# Nanobody design against cytochrome b-c1 complex subunit 7

The target was cytochrome b-c1 complex subunit 7.

Target sequence: MQLREAAHRSLLSAALRRREMLASLWNRASTAYRAKVGRELSNHGLLYEDCLIETEEVKLALKRLPPDVLNAREQRLKRAMVLSSQIKTLPPEVAEKLDPFESYLGPYLEQVKKEKEELLLTK

Starting nanobody, numbered sequentially along the chain: QVQLVESGGGLVQAGGSLRLSCAASGSISSAIMMGWYRQAPGKQRELVAAIMSNGYILYADSVKGRFTLSRDNAKNTVYLQMNSLKPEDTAVYYCNVLGLGNYWGQGTQVTVSS

A model of the two together, with the target as the first chain:
């Protein structure tokens, strides 16, 4: 039946256009959210990865960090706590030099996750 | 985005006790610091007590020994037990969470009558 096929194609086309519109809205919202988060992190001298929930994978990844990287993380956390307790933020000239989305933990976290995944496959 | 719900404020006589609670909800990451601040009329907002991600707790000198902060990680809730209350403790108490953002509650009034 030709009308049935045309209606089916029309429904599929409308669904695809709706999916594309929703994806575009999500991308714009994600960009705005990232910018807001970045500014707030920079105000306290924090990186995004400093604030990850310490799951077992995150704890294992932290143990693999080079000592210099781990110490820098600890110093950032200490500074943020002092600033917050005083209800202060970093001077703008200091905050603007920070890239709050610089990744230092991601590679180790991926490594830990792949090792856990491989272990499950050998059982 | 985090929402903070404070409760437990009110009017109490000097020497009395109150327990404040602050529940965090919404999309929450690891909190670096959670706690309570207060602001009396005509004064700047000041730290009362805060708990850090490593479990260390800071108290303002004026409340040490009288106030106890605790956290229920399962509920993302912090509690402030306030004992031996004084008229000087009269203020609006604000919950604060620092993590991916710096979030403040709307405040709860604590009034201590002599």
């Amino acid at each position: 039946m030709q009308l049935r096929e045309a209606a089916h194609r029309s429904l599929l086309s409308a669904a695809l256009r709706r999916r594309e519109m929703l994806a575009s809205l999500w991308n714009r919202a994600s960009t705005a959210y990232r910018a807001k988060v970045g500014r707030e992190l920079s105000n306290h001298g924090l990186l995004y990865e400093d604030c990850l929930i310490e799951t077992e994978e995150v704890k294992l990844a932290l143990k693999r960090l080079p000592p210099d990287v781990l110490n820098a993380r600890e110093q950032r956390l200490k500074r943020a706590m002092v600033l917050s307790s005083q209800i202060k933020t970093l001077p703008p000239e200091v905050a603007e030099k920070l890239d709050p989305f610089e990744s230092y933990l991601g590679p180790y976290l991926e490594q830990v996750k792949k090792e856990k995944e491989e272990l499950l496959l050998t059982k | 985005q985090v929402q903070l719900v404070e409760s437990g404020g009110g009017l109490v006589q000097a020497g009395g006790s109150l327990r404040l609670s602050c529940a965090a909800s919404g999309s929450i990451s690891s909190a670096i610091m959670m706690g309570w601040y207060r602001q009396a009329p005509g004064k700047q907002r000041e730290l009362v007590a805060a708990i850090m991600s490593n479990g260390y707790i800071l108290y303002a000198d004026s409340v040490k020994g009288r106030f106890t902060l605790s956290r229920d990680n399962a509920k993302n809730t912090v509690y402030l037990q306030m004992n031996s209350l004084k008229p000087e403790d009269t203020a609006v108490y604000y919950c604060n969470v620092l993590g991916l953002g710096n979030y403040w509650g709307q405040g709860t009034q604590v009034t201590v009558s002599s």

All structures and effects on binding described here came from computation rather than experiment.

## Gly99Ser

The first candidate, Gly99Ser in CDR3, underperformed the starting design in silico and was dropped. Glycine had lain just within reach of the target's Leu41, Leu46 and Cys51, whereas serine grazed only Cys51. The binder's framework Leu47 gained contact with target Ser85, but that did not compensate. The loop may have needed glycine's small size or backbone freedom to sit close to this hydrophobic surface.

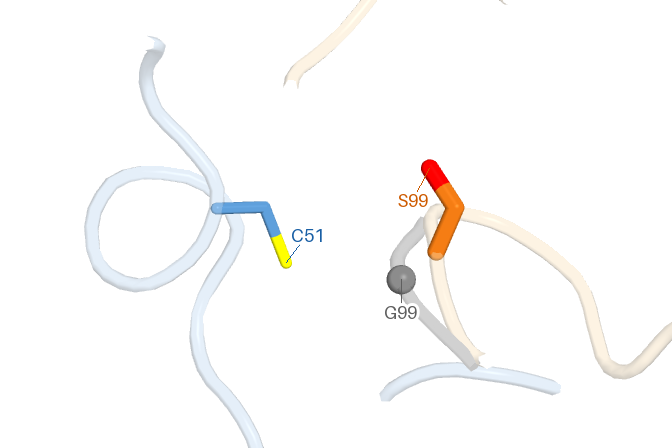
Gly99Ser near target Cys51, with the old side chain in gray, the new in orange and target residues in blue, as in all close-ups. In every panel, a dashed line is a polar contact in that particular model; the text counts only contacts that most of the models share.

## Ser29Asn/Leu100Lys/Gly101Met

Ser29Asn/Leu100Lys/Gly101Met outperformed the start in silico and became the best design so far. In CDR3, Gly101 had only skimmed the target's Glu40, but methionine lay along Lys36, Val37 and Glu40 on a target helix. Lys100 gave up leucine's contact with target Val37, stayed against Tyr48 and Cys51, and added a hydrogen bond to Tyr48. In CDR1, Asn29 brushed target Ile53, where serine had brushed Cys51 as well. The surface covered by methionine was a plausible source of the gain, though the swaps were not tested separately.

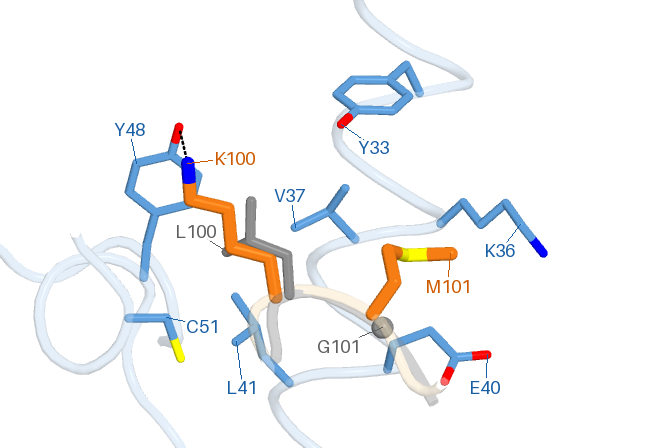
Leu100Lys and Gly101Met beside target Lys36, Val37, Glu40, Tyr48 and Cys51.

## Lys100Trp

With Lys100Trp, the candidate outperformed the best design so far in silico and took its place. Like lysine, tryptophan rested against the target's Tyr48 and Cys51, but it also reached Leu52, and its hydrogen bond went to the Tyr48 backbone. The binder's Ser30 settled against target Cys51 too. An indole offers a broad nonpolar face with a donor NH at its edge, which probably suited this hydrophobic patch better than a flexible, charged chain.

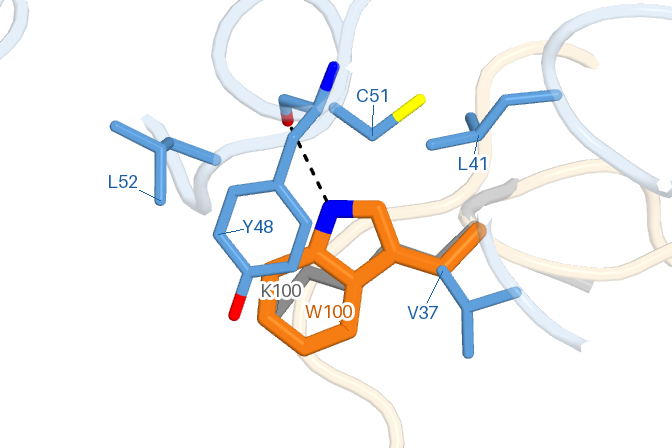
Lys100Trp among target Val37, Leu41, Tyr48, Cys51 and Leu52.

## Met33Ser

Met33Ser, in CDR1, underperformed by a wide margin in silico and was discarded. Methionine had leaned on the target's helical residues Met81 and Ser85. With serine there, the nanobody could not be placed reliably on the target, so there were no new contacts to interpret. A small polar group was presumably a poor substitute for hydrophobic contact with that helix.

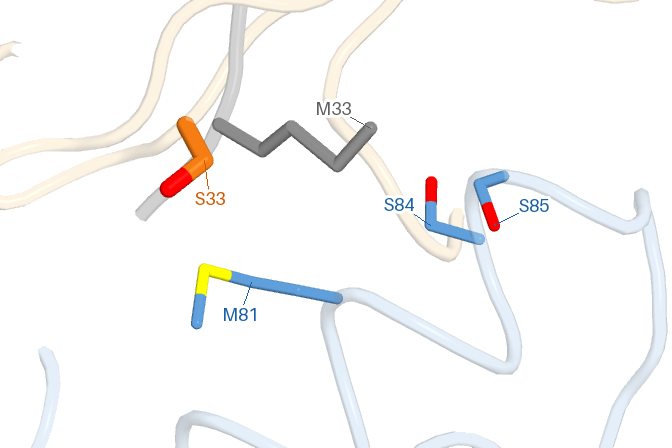
Met33Ser, laid onto the earlier design's pose, near target Met81, Ser84 and Ser85.

## Leu98Thr/Asn102Trp

The CDR3 pair Leu98Thr/Asn102Trp also underperformed heavily in silico and was not kept. Leu98 had touched the target's His44 and Leu46, while the shorter, more polar threonine found no lasting partner. Trp102 retained asparagine's contact with target His44 and extended to Glu40, and the binder's Leu58 picked up target Met81. Losing the leucine's packing may have outweighed these additions, although the bulky tryptophan could also have been responsible.

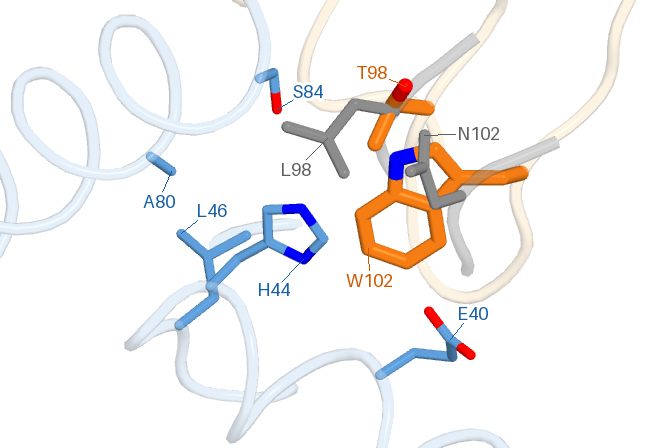
Leu98Thr and Asn102Trp near target Glu40, His44 and Leu46.

## Met33Ile/Ser53Arg

In silico, Met33Ile/Ser53Arg outperformed the best design so far, and both swaps were carried forward. Ser53, in CDR2, had made no persistent contact. Arginine reached across to hydrogen-bond with the backbone of target Cys51 and Leu52, and lay against Glu54 in a target loop, forming a salt bridge. This brought it near the target's like-charged Arg73, apparently at a tolerable cost. Ile33 kept methionine's contact with target Met81 and exchanged Ser85 for Ala80. The arginine's polar network was the more conspicuous change, but its contribution could not be separated from isoleucine's.

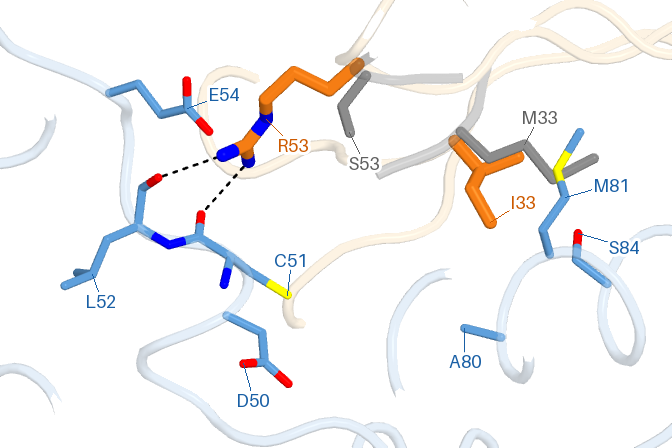
Met33Ile and Ser53Arg with target Cys51, Leu52, Glu54, Ala80 and Met81.

## Asn29Leu/Arg53His/Leu98His

Asn29Leu/Arg53His/Leu98His was set aside after badly underperforming in silico. His53 hydrogen-bonded to target Glu54 and touched Leu77, but lacked arginine's salt bridge and backbone bonds. Leu29 only grazed target Ile53, against which asparagine had by now settled. His98 added a hydrogen bond to target His44, while the binder's Asn102 lost hold of that residue. The binder's Ser30 also gained a bond to the target's Cys51 backbone, and its Tyr37 met target Ser85. These scattered gains seemed not to replace what arginine had supplied, though any of the swaps could have contributed.

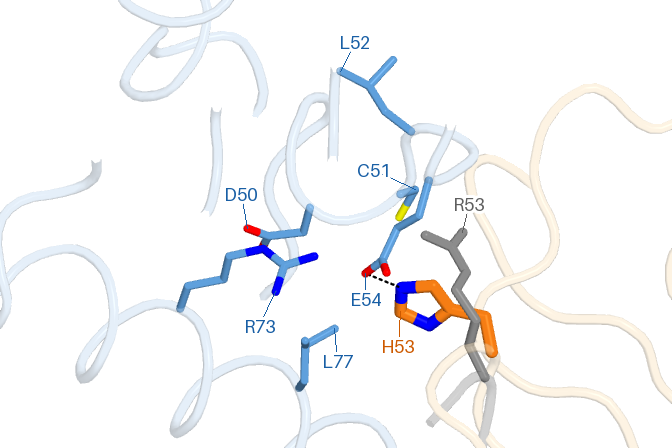
Arg53His beside target Cys51, Leu52, Glu54 and Leu77.

## Ile33Phe/Tyr56Lys/Leu58Glu

The candidate carrying Ile33Phe/Tyr56Lys/Leu58Glu underperformed in silico and went no further. Phe33 stayed on the target's Met81 but touched Ser84 instead of Ala80. In CDR2, Tyr56 had rested on that same methionine and Leu58 had skirted it, whereas neither charged replacement engaged the target. The binder's Arg53 gained contacts at target Asp50 and Cys51, but its Ser30 and Met52 lost target Cys51 and Leu77, respectively. Thinning the nonpolar cover around Met81 was one likely cost, and phenylalanine's bulk may have been another.

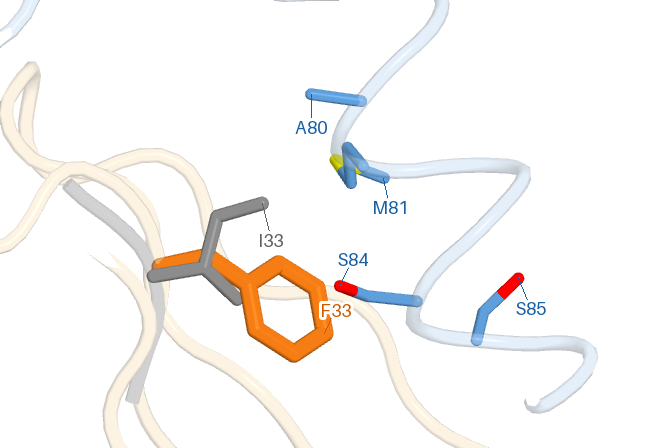
Ile33Phe against target Ala80, Met81, Ser84 and Ser85.

## Arg53Lys/Leu58Phe

Arg53Lys/Leu58Phe underperformed markedly in silico, so neither swap was retained. Lysine bonded to the backbone of target Asp50 and Leu52 and still touched Glu54, but it lost the salt bridge while remaining close to Arg73. Phe58 made firmer contact with target Met81 than leucine had, while the binder's Tyr56 lost its own contact there. Positive charge alone may have been insufficient at position 53, since lysine's amine cannot span as many acceptors as a guanidinium. Competition between the aromatic rings was another possible cause.

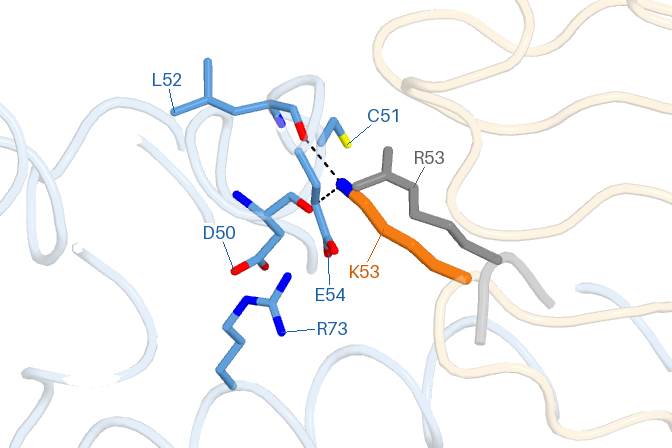
Arg53Lys with target Asp50, Cys51, Leu52, Glu54 and Arg73.

## Ser30Gly/Ile32Pro

The CDR1 swaps Ser30Gly/Ile32Pro together underperformed in silico and were rejected. Glycine lost serine's contact with target Cys51. Pro32 still met Cys51, but touched target Leu77 in place of isoleucine's partner Leu46. Elsewhere, the binder's Arg53 moved a backbone hydrogen bond from target Cys51 to Asp50, and its Tyr37 gained target Ser85. Because glycine loosens a backbone and proline constrains it, the pair may have altered the loop's preferred shape as well as its packing.

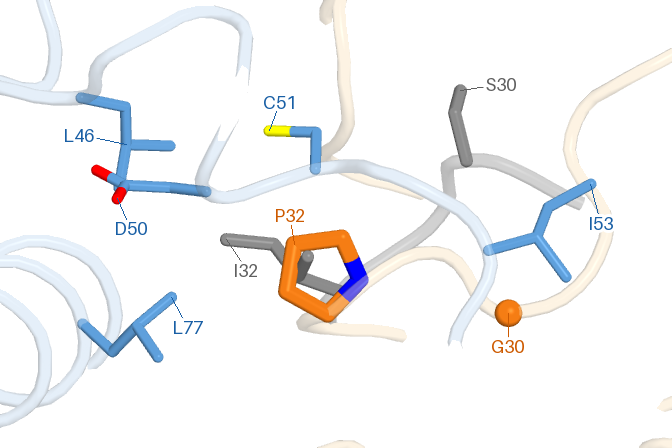
Ser30Gly and Ile32Pro near target Leu46, Cys51, Ile53 and Leu77.

## Arg53Trp/Leu58Ser

Arg53Trp/Leu58Ser underperformed the best design so far in silico and did not replace it. Tryptophan lay against target Leu77, abandoning arginine's backbone bonds and its salt bridge to Glu54. Ser58 remained peripheral, just brushing target Met81. The binder's Asn29, Ile33 and Met52 also lost contact with target Ile53, Ala80 and Leu77, respectively. A large ring seemed a poor match for the backbone carbonyls and carboxylate here, although the serine's effect was not isolated.

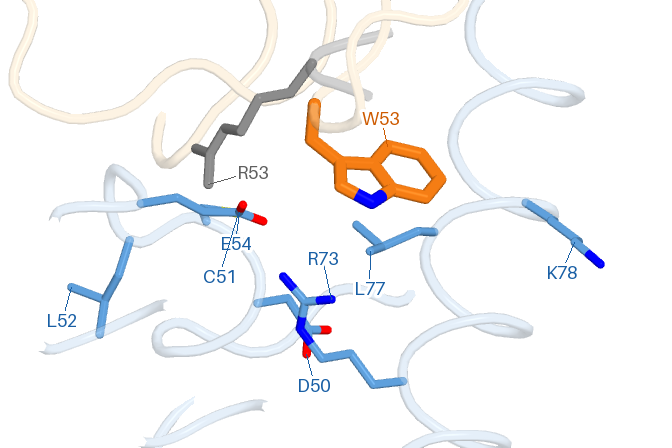
Arg53Trp near target Cys51, Leu52, Glu54 and Leu77.

## Arg53Ile/Trp100Leu

Combining Arg53Ile with Trp100Leu gave a candidate that underperformed in silico and was left behind. Isoleucine had no way to reproduce arginine's polar bonds and made no sustained contact. Leu100 preserved much of the packing that tryptophan had by then established, against target Val37, Leu41, Tyr48 and Cys51, but lost Leu52 and the Tyr48 backbone bond. The binder's Tyr37 gained target Ser85. Both swaps removed hydrogen bonds, and either could have accounted for the decline.

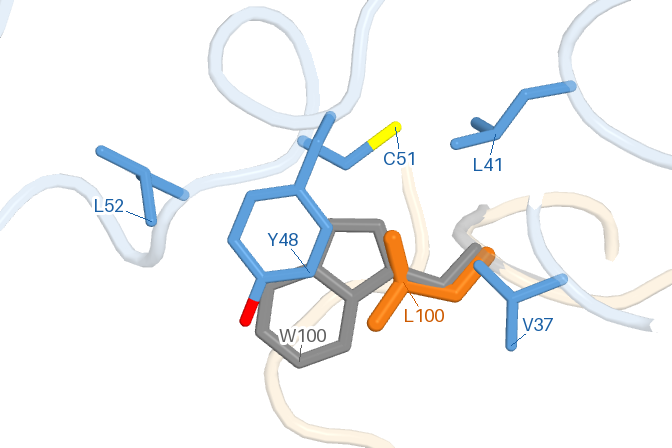
Trp100Leu among target Val37, Leu41, Tyr48, Cys51 and Leu52.

## Ser30Asn

Ser30Asn performed about as well in silico as the best design so far, which kept its serine. Asparagine traded serine's contact with target Cys51 for glancing approaches to Cys51 and Ile53, while the binder's Arg53 came to rest against Cys51. The changes may have offset each other, or this position may simply have tolerated either small polar residue.

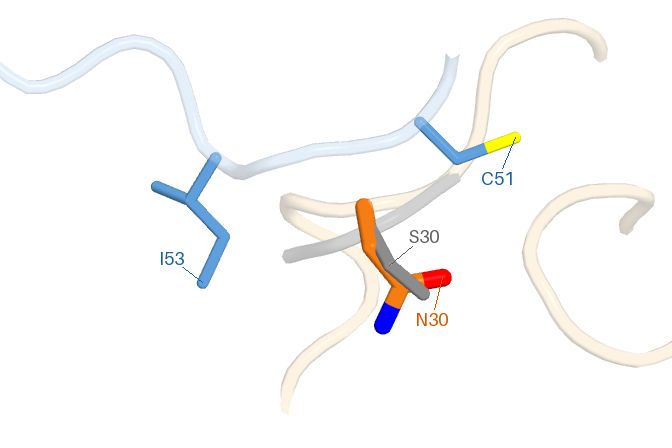
Ser30Asn beside target Cys51 and Ile53.

## Tyr56Phe

Tyr56Phe made no appreciable difference in silico, and tyrosine stayed. Both rings lay against the target's Met81, a familiar pairing of an aromatic face with a methionine side chain. Removing the hydroxyl left that contact intact, suggesting that the ring supplied whatever this position contributed.

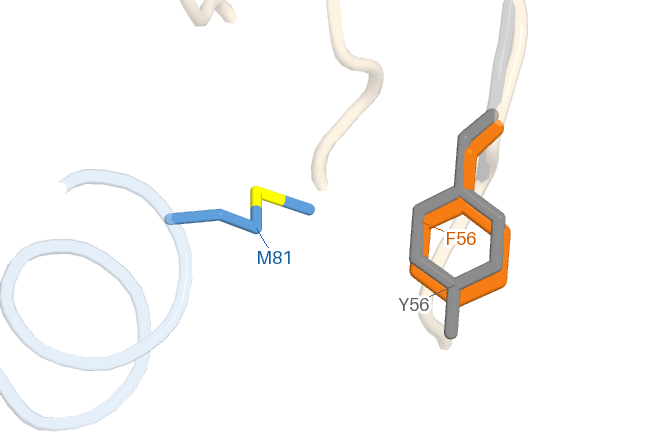
Tyr56Phe against target Met81.

## Ile33Val

In silico, Ile33Val roughly matched the best design so far and was not adopted. Valine, shorter by a carbon, kept isoleucine's contact with target Met81 but no longer reached Ala80. The binder's Arg53 shifted a backbone bond from target Cys51 to Asp50. The Ala80 contact therefore looked dispensable, provided a branched hydrophobic side chain still met Met81.

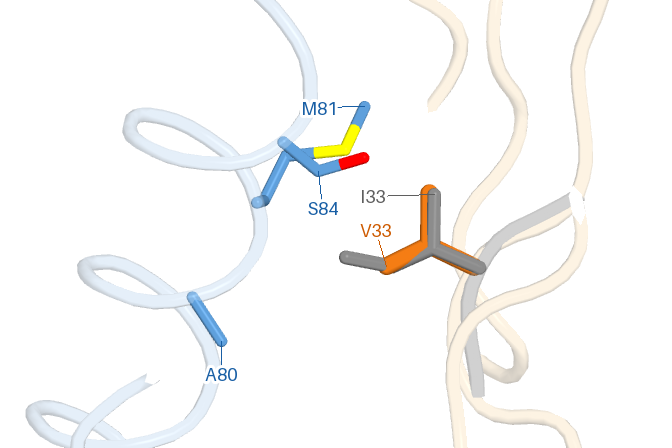
Ile33Val near target Ala80, Met81 and Ser84.

## Met52Phe/Arg53Ser/Leu98Ile

Met52Phe/Arg53Ser/Leu98Ile underperformed severely in silico and was discarded. In CDR2, Met52 had spanned the target's Leu77 and Met81, but the more rigid phenylalanine held only Met81. Ser53 merely grazed target Leu77, with none of arginine's polar bonds. Ile98 kept leucine's contact with target His44, yet the binder's Asn102 lost that partner, and its Asn29 and Ile33 lost target Ile53 and Met81. Losses across all the CDRs suggested a generally poorer fit that could not be assigned to one swap.

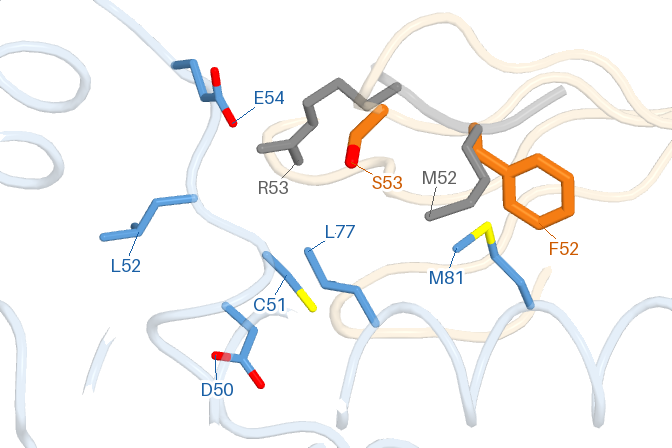
Met52Phe and Arg53Ser near target Cys51, Leu52, Glu54, Leu77 and Met81.

## Ile33Gly

On its own, Ile33Gly greatly underperformed in silico and was dropped. It removed the side chain that had touched target Ala80 and Met81, and no dependable binding arrangement emerged. Read alongside serine's similar result and the tolerance of valine, this suggested that position 33 needed some hydrophobic bulk, though extra loop flexibility may also have mattered.

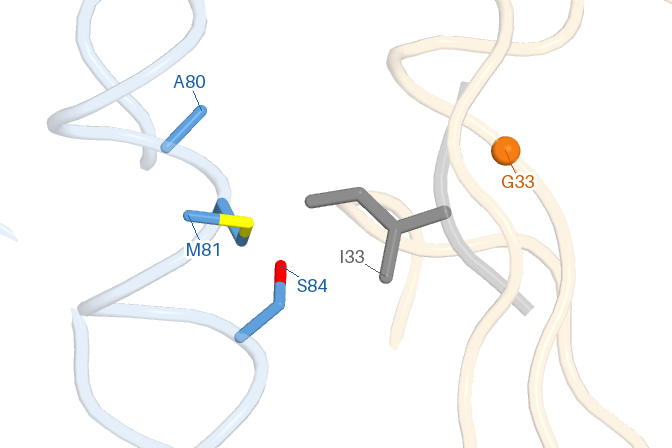
Ile33Gly near target Ala80, Met81 and Ser84.

## Tyr56Trp/Leu98Met/Asn102Gly

Tyr56Trp/Leu98Met/Asn102Gly strongly underperformed in silico, leaving the best design so far unchanged. The nanobody shifted on the target: Trp56 met Leu77 where tyrosine had met Met81, and Met98 met Glu40 where leucine had met His44. Gly102 lost asparagine's contact with target His44 as well. The binder's Asn29, Ser30 and framework Arg45 came away from target Ile53, Cys51 and Ile87, respectively. Releasing His44 may have let the binder slide, but so might the larger ring at position 56.

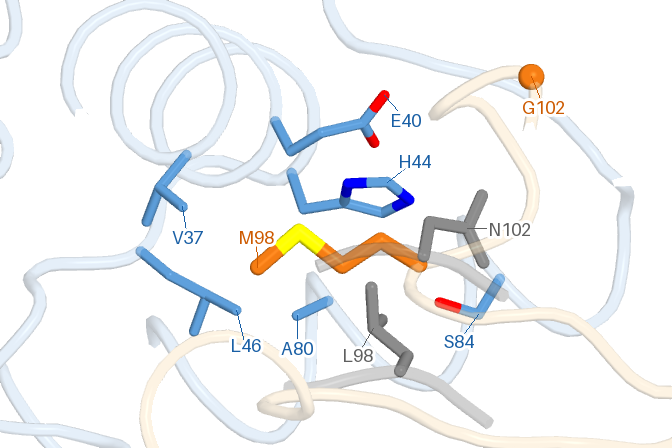
Leu98Met and Asn102Gly near target Glu40, His44 and Leu46.

## Ile33Pro

Ile33Pro underperformed by a large margin in silico and was not kept. Isoleucine's contacts with target Ala80 and Met81 gave way to a complex too uncertain to interpret. Proline is nonpolar and close to valine in size, but its ring folds back onto the backbone and removes the amide hydrogen. It may thus have failed to project toward Met81, or distorted the end of CDR1.

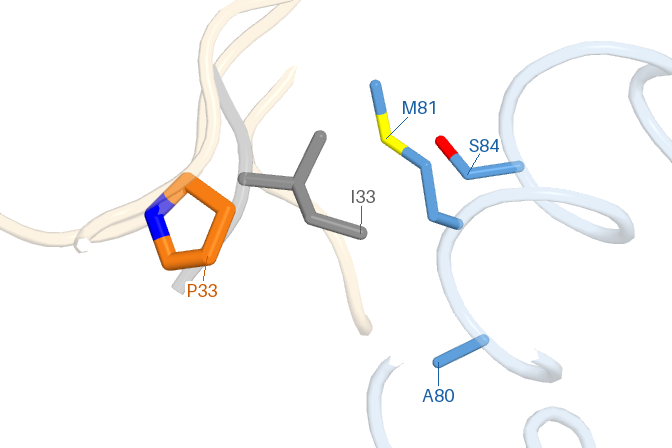
Ile33Pro, laid onto the earlier design's pose, near target Ala80, Met81 and Ser84.

## What the predictions favored

The best design overall carried Ser29Asn/Met33Ile/Ser53Arg/Leu100Trp/Gly101Met. It far outperformed the starting nanobody in silico, and its interface was predicted with confidence.

Final sequence: QVQLVESGGGLVQAGGSLRLSCAASGSINSAIIMGWYRQAPGKQRELVAAIMRNGYILYADSVKGRFTLSRDNAKNTVYLQMNSLKPEDTAVYYCNVLGWMNYWGQGTQVTVSS

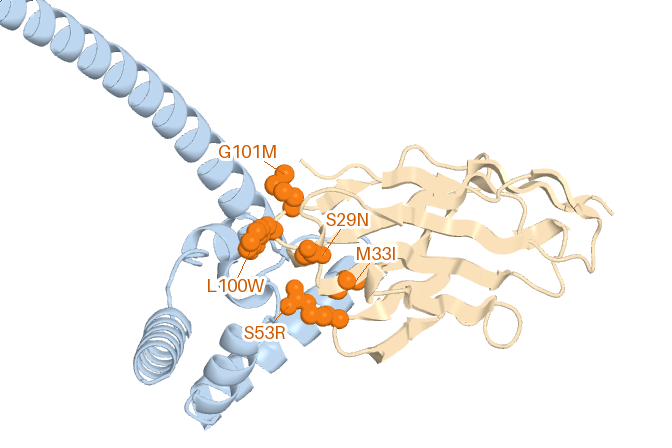
The whole final complex, with the target in pale blue, the binder in pale orange and the side chains that differ from the start as orange spheres.

Against the target's Met81 helix, the predictions favored a medium-sized aliphatic residue at binder position 33, with isoleucine and valine about equal and methionine also workable. The binder's Met52 and an aromatic ring at 56, tyrosine or phenylalanine, completed that cover. Farther along, framework residues that were never varied held the target's Ser84, Ser85 and Ile87: Tyr37 supplied hydrogen bonds, and Arg45, Leu47 and Trp104 added packing.

On the patch formed by target Val37, Leu41, Tyr48, Cys51 and Leu52, they favored tryptophan at binder position 100, combining a broad hydrophobic face with a backbone hydrogen bond. Gly99 preceded it, Met101 lay along the adjoining target helix, and Leu98 and Asn102 met target His44. In CDR1, Ile32 and a small polar residue at 30 bordered target Cys51, with Asn29 at target Ile53. Near target Glu54, the preferred design had arginine at binder position 53, able to reach both the carboxylate and the neighboring backbone.

The clearest things to avoid, each tested alone, were serine, glycine or proline at binder position 33 and, less drastically, serine at 99. Every candidate that replaced Arg53 or Leu98 also underperformed, as did the one with charges at 56 and 58, but those warnings were less certain because other swaps always came with them.